Shaping a minibinder against a 2'-5' RNA ligase

The site on this 2'-5' RNA ligase from Sphingomonadales poses a problem of mixed chemistry. Leucines, phenylalanines and a methionine lie among charged side chains and the polar backbone of a strand. A binder has to cover the greasy patches without burying polar groups that lack a partner. All structures and outcomes here come from model predictions, and none is an experimental measurement.

Target sequence: MRHANFYRYFLGVRPNPLLRQTLVRIAAHAGQKMDPDLFHLTLCVIAEAEERDPFLLPRVRAALADQELCAFRVALGRVRGGRKGALVRTRGRQDEIQFFYRLLLRLLATRGIEPKHRKSGLHPHITLGHDACTFEPFKMAFDWFPDELLLIESEVGRTRHNVIGRWPLLPPRQGLLPLDEPAPAWRLAS

Starting minibinder, 65 residues: MSKKEFFEFIKFAQKLNREYLKLISKGMSKKQFDKFFKRFEKNGDSKESLKELLKFAKKLKKKLQ

The binder's first helix runs from a target helix bearing Thr22, Arg25, Ile26 and His29, across the strand from Phe138 to Asp143, and out to the target's Leu177. Its second helix and the following loop meet the target from Asn16 to Gln21. Each design makes one or two swaps in the binder and is compared with the parent sequence, meaning the best one so far.

The first design combines N17Y and R18M, both in the first helix, and ranks far worse. The binder's Asn17 lies against target Phe142 and hydrogen bonds to the backbone of Asp143. Tyrosine reaches further, to target Leu18 and Trp144, but loses that bond. Met18 finds target Trp186, where arginine had no steady partner. Added contact evidently need not mean a better fit, though either swap could be responsible.

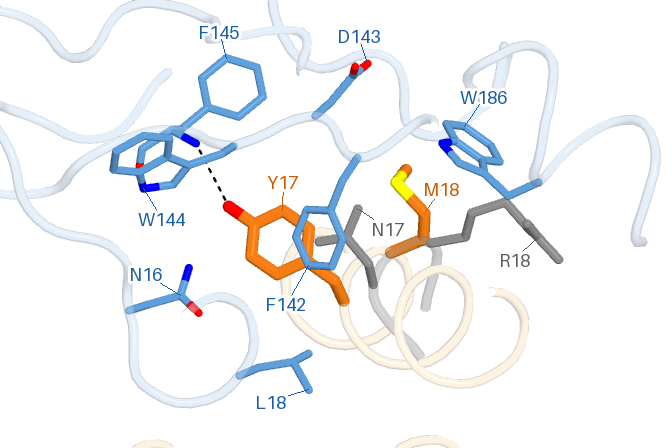
N17Y and R18M near target Phe142, Asp143, Trp144 and Trp186, with old side chains gray, new ones orange and target residues blue. These views use one predicted model apiece and draw its polar contacts as dashes; the discussion ignores those that don't recur across predictions.

With F6Y and F37Y, predicted affinity falls sharply. In the first helix, Tyr6 keeps the phenylalanine's contacts with target Arg25, Ile26, His29 and Phe138. In the second, Tyr37 keeps target Pro17 and Leu18 but loses Asn16. The binder shifts, and its Phe7 and Gln14 lose packing against the strand. Each swap adds only a hydroxyl, so at least one site probably lacks room or a partner for it.

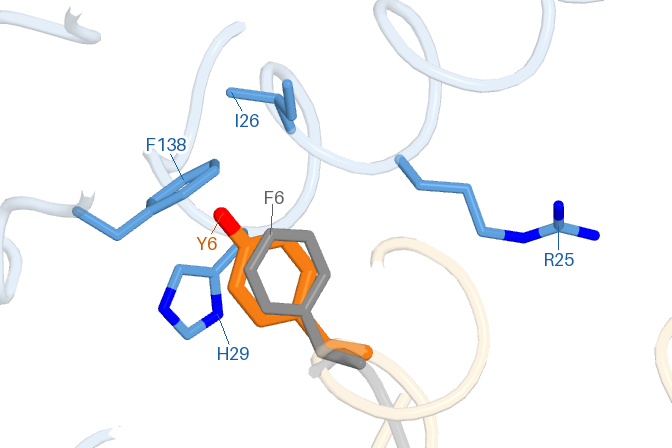
F6Y beside target Arg25, Ile26, His29 and Phe138.

Pairing A13H with N17Y is predicted to be harmful. The binder's Ala13, in the first helix, only grazes the target, whereas histidine meets target Gln21 and hydrogen bonds to Thr22. Tyr17 retains the bond to target Asp143 this time. However, binder Phe9 leaves Thr22 and Gln14 stops packing on Met140 and Ala141, suggesting that the bulkier pair unsettles its neighbours.

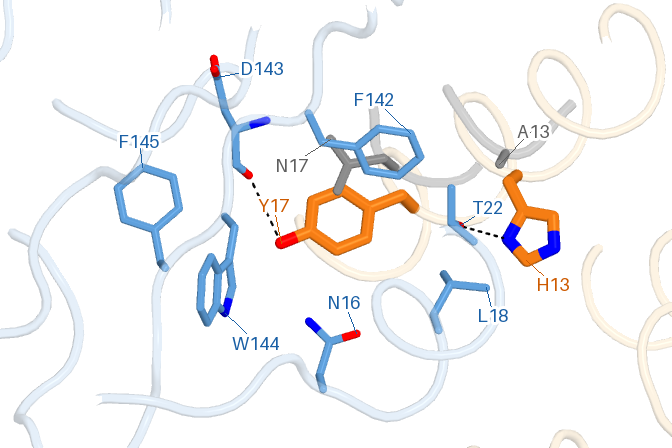
A13H and N17Y among target Leu18, Thr22, Phe142, Asp143 and Trp144.

A design carrying A13I and F40R is predicted to bind worse. Ile13 presses against target Thr22 and Phe142. In the second helix, Arg40 keeps the phenylalanine's contacts with target Leu18 and Gln21, but both it and binder Glu41 lose Pro17. Putting a charge on this largely nonpolar patch may be costly, and so may crowding position 13.

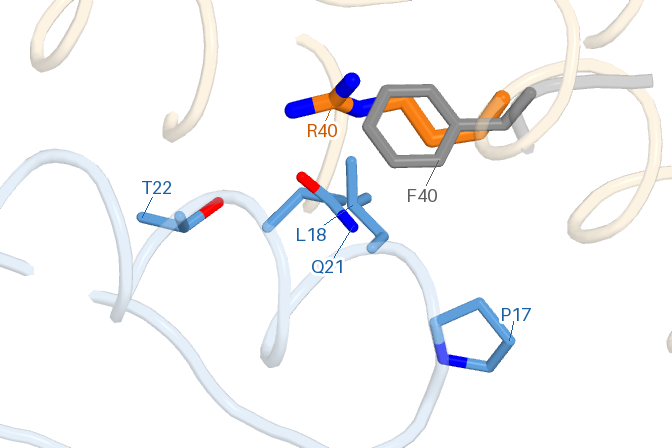
F40R beside target Pro17, Leu18, Gln21 and Thr22.

Computed binding goes down with F37D alone. The binder's phenylalanine spans target Asn16, Pro17 and Leu18, while aspartate reaches only Pro17. The binder moves, and its Met1 and Phe6 come away from target Arg25. A short, charged side chain seems a poor substitute for a broad nonpolar ring here.

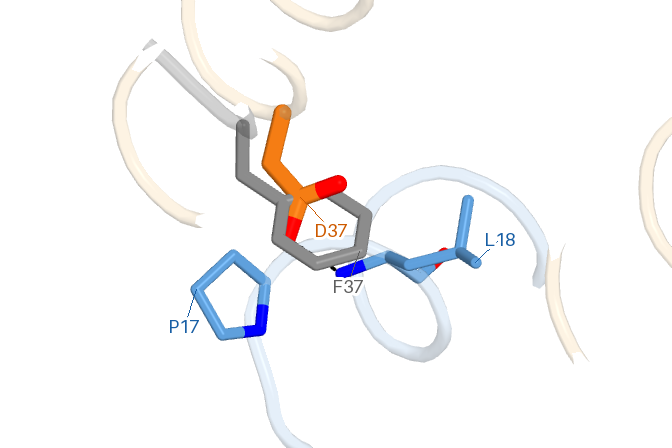
F37D near target Pro17 and Leu18, with the old binder laid onto the new pose.

K3E together with I10N ranks worse. Position 3, near the start of the first helix, goes from no stable contact to brushing target His29. The binder's Ile10 rests on target Ile26, but asparagine makes only glancing contacts, and binder Gln14 loses its hydrogen bond to the Ala141 backbone. A polar amide among greasy neighbours is the likelier cause.

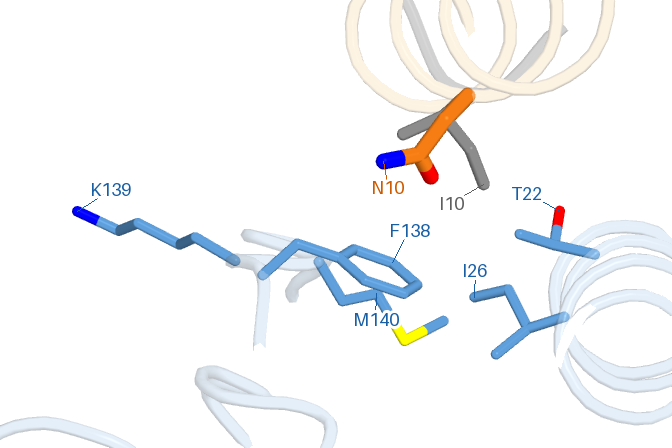
I10N among target Thr22, Ile26, Phe138 and Met140.

The single swap I10L is predicted to be helpful. Leucine trades target Ile26 for Phe138 and Met140, and the binder settles into a new position in which its Phe7 also meets target His29. Leucine is as greasy as isoleucine but branches further from the backbone, which may suit both this hollow and the helix. This design becomes the parent sequence.

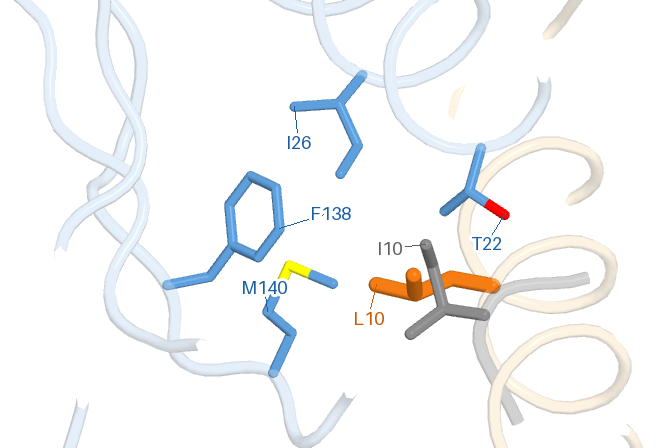
I10L among target Thr22, Ile26, Phe138 and Met140.

Combining F9E and F37H is predicted to bind far worse. In the first helix, Phe9 covers target Thr22 and Arg25, and glutamate replaces that packing with a salt bridge to Arg25. His37 retains only target Pro17. The binder shifts, and its Asp45 loses a hydrogen bond to target Gln21. An exposed salt bridge probably cannot repay the nonpolar surface given up.

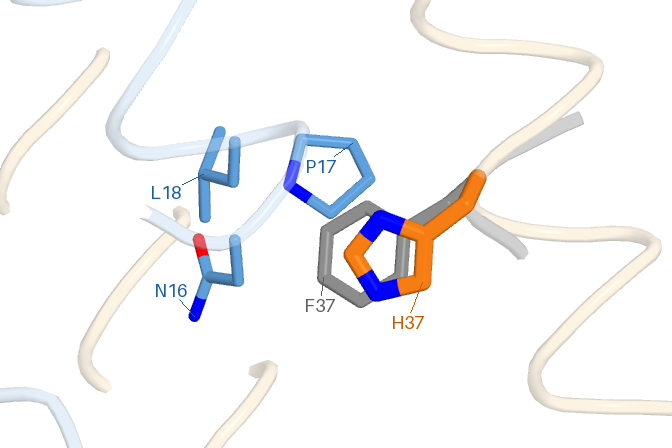
F37H beside target Asn16, Pro17 and Leu18.

G44H, in the loop after the second helix, makes predicted affinity fall. Glycine has no lasting target contact, while histidine leans on target Gln21 and hydrogen bonds to it. But the binder moves and its Asp45 lets go of Gln21, so one contact merely replaces another. The loop may also need backbone angles that glycine adopts most easily.

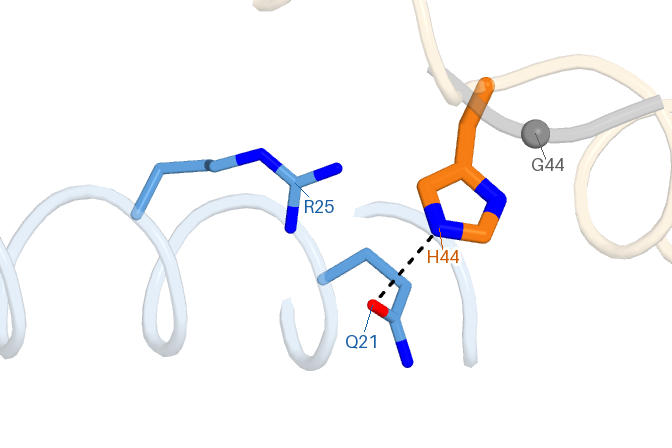
G44H near target Gln21 and Arg25, with the old binder laid onto the new pose.

The pair L21H and G27W is predicted to be harmful. Late in the first helix, Leu21 lies on target Asp143 and Phe145, and histidine holds neither. Trp27, in the loop between the helices, finds no steady partner where glycine grazed target Ala185. The second helix's contacts rearrange as the binder shifts. Lost packing and a stiffer turn are both plausible causes.

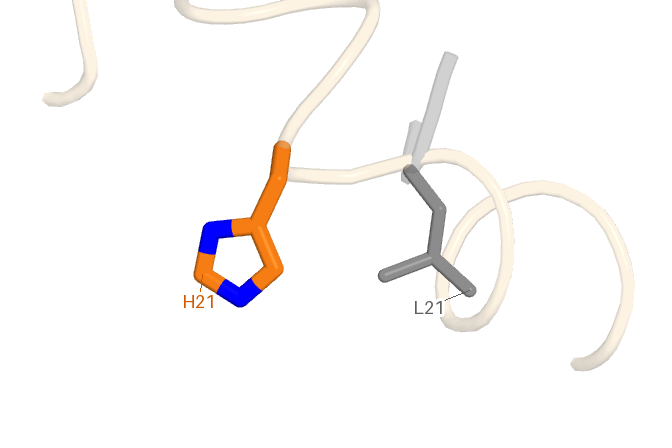
L21H, with the old binder laid onto the new pose and no target residue near enough to draw.

A design with F7W and L21Y ranks worse. In the first helix, Trp7 keeps target Phe138 but drops the phenylalanine's contact with His29. Tyr21 gives up target Asp143, touches Phe145 and Pro178, and hydrogen bonds to the Phe145 backbone. The binder shifts, breaking the bond from its Asp45 to target Gln21. One or both larger rings may fit only by displacing the helix.

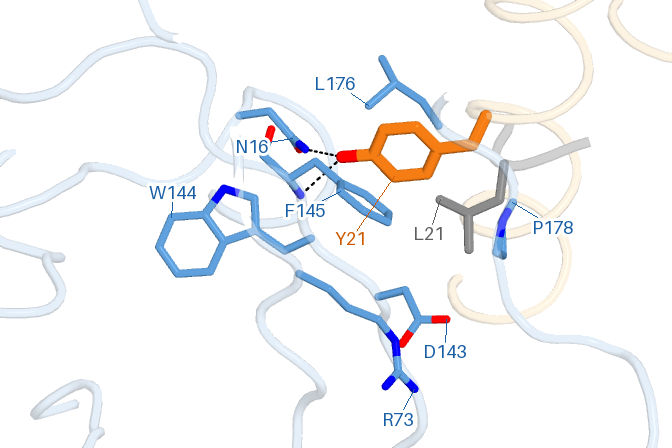
L21Y beside target Asp143, Trp144, Phe145 and Pro178.

With N17K and E41Y, computed binding goes down steeply. These swaps replace the binder's link to the target Asp143 backbone and a second-helix contact with Pro17. The design cannot be placed on the target with any confidence, so there are no reliable new contacts to explain the result.

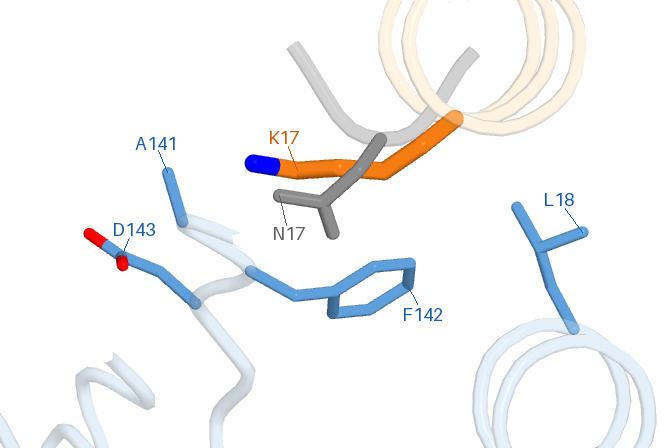
N17K near target Leu18, Ala141, Phe142 and Asp143.

Q14M with F33E is predicted to bind better. Met14, midway along the first helix, packs against target Met140 and Ala141 as glutamine does, though without the backbone hydrogen bond. Binder Ser25 gains contact with target Leu177. Position 33, in the second helix, has no steady target contact before or after. Methionine may suit its greasy neighbours and glutamate the solvent, but the credit cannot be divided. Both swaps join I10L in the parent sequence.

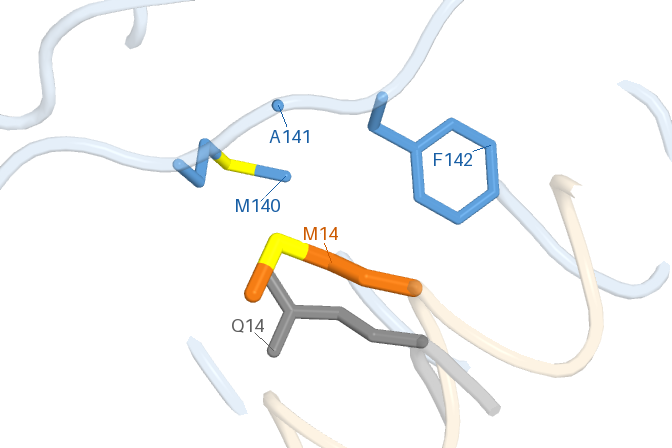
Q14M beside target Met140, Ala141 and Phe142.

I24R is predicted to be harmless, with no clear gain. Near the end of the first helix, isoleucine touches target Leu177, whereas arginine turns to Phe145 and hydrogen bonds to its backbone. The exchange appears about even, and the parent sequence keeps Ile24.

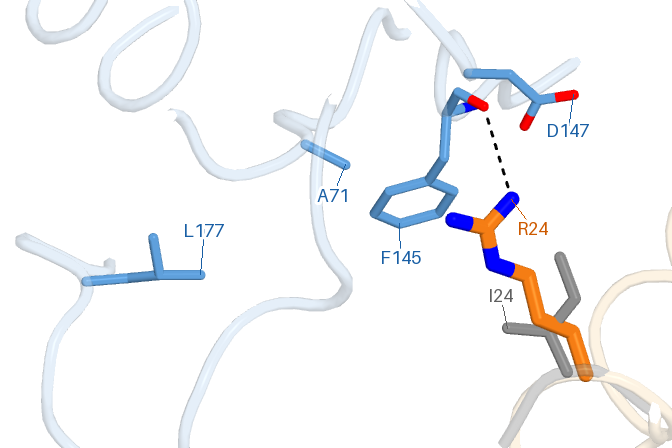
I24R among target Phe145, Asp147 and Leu177.

Predicted affinity falls with N17L. Leucine is close to asparagine in size and packs against target Leu18, Leu19 and Phe142, but it cannot hydrogen bond to the Asp143 backbone. The binder shifts, and its Leu10 slips from target Met140 to Ile26. Since tyrosine appears in a poorer design even with that bond intact, asparagine's compactness and polarity may both matter.

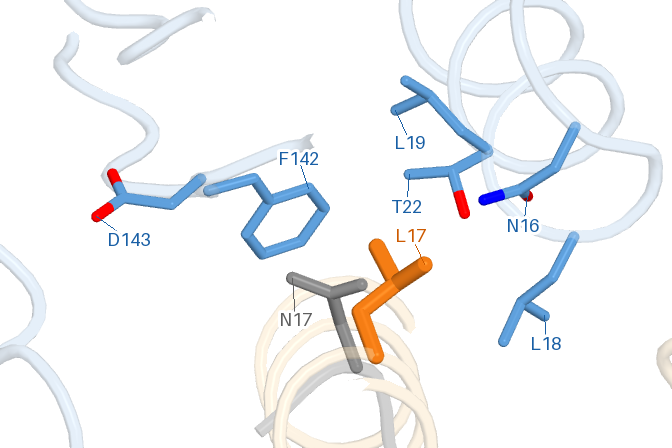
N17L among target Leu18, Leu19, Phe142 and Asp143.

Together, I24R and G44H rank worse. Arg24 leaves target Leu177 to bond with the Phe145 backbone and form a salt bridge with Asp147, which binder Lys30 loses. His44 touches target Gln21 and hydrogen bonds to Arg25, while binder Phe7 loses His29. The earlier single swaps point to replacing Gly44 as the likelier cost.

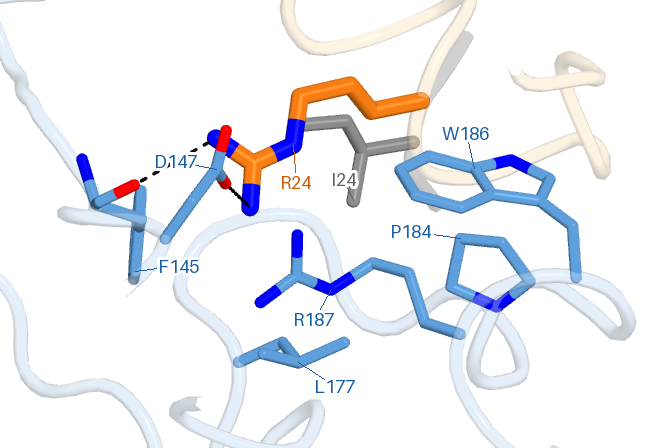
I24R near target Phe145, Asp147, Leu177 and Trp186.

I24R paired with S25K leaves computed binding about level. Arg24 again lies on target Phe145, and Lys25 makes no steady contact. Both binder positions give up target Leu177, suggesting that this edge contributes little. Neither swap is kept.

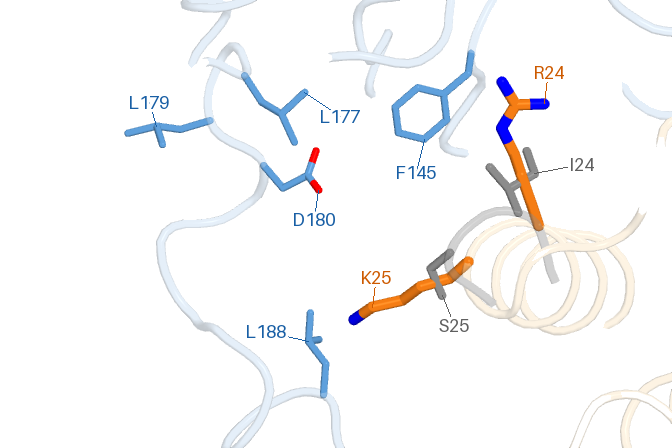
I24R and S25K near target Phe145, Leu177 and Leu179.

I24V also ranks about the same as the parent sequence. The shorter valine no longer reaches target Leu177 and gains nothing in its place, which again suggests a dispensable contact. Ile24 stays.

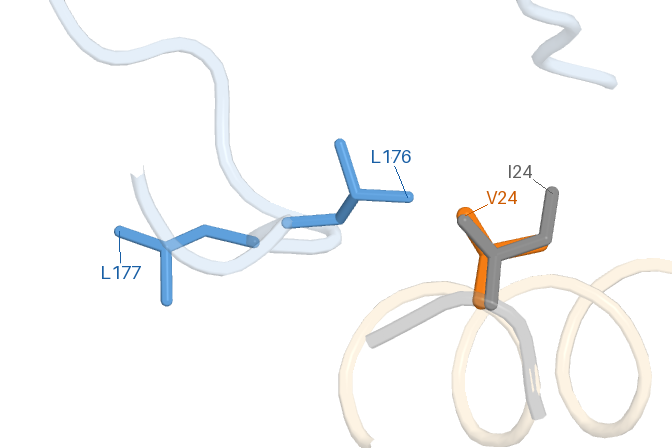
I24V beside target Leu176 and Leu177.

The best design overall carries I10L, Q14M and F33E. It ranks far better than the starting binder, and its interface is predicted with confidence.

Final sequence: MSKKEFFEFLKFAMKLNREYLKLISKGMSKKQEDKFFKRFEKNGDSKESLKELLKFAKKLKKKLQ

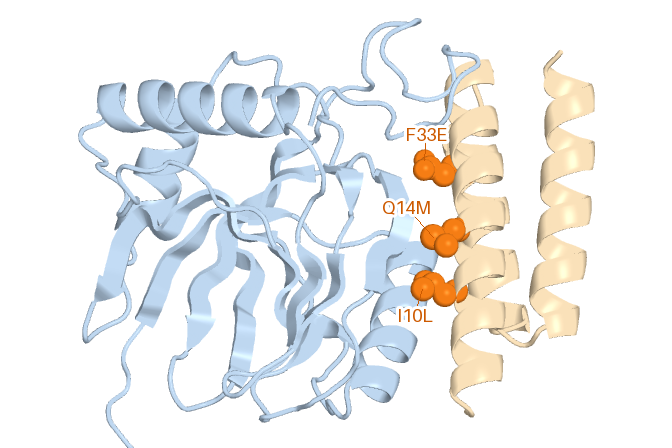
The final complex, with the target pale blue, the binder pale orange and side chains that differ from the start as orange spheres.

For this target, the predictions favor a nonpolar helical face with well-placed polar anchors. Binder Phe6, Phe7 and Phe9 cover the region around target Thr22, Arg25, Ile26, His29 and Phe138. Leucine suits position 10, against target Phe138 and Met140, and methionine at 14 is favored in company with glutamate at 33. Asn17 supplies a compact link to the target's Asp143 backbone, with Leu21 packing beside it. On the second helix, Phe37 and Phe40 cover the patch around target Pro17, and Gly44 precedes Asp45, which engages target Gln21 and Arg25. Binder positions 24 and 25 appear tolerant.

The predictions argue against putting a charge at 37, leucine at 17 or histidine at 44. Less directly, since the evidence comes from paired swaps, they discourage bulk at 13, larger rings at 7, 17 and 21, and polar replacements for Leu10 or the interface phenylalanines. A new hydrogen bond or salt bridge is not enough by itself, and the predictions favor side chains that fit while preserving the surrounding packing.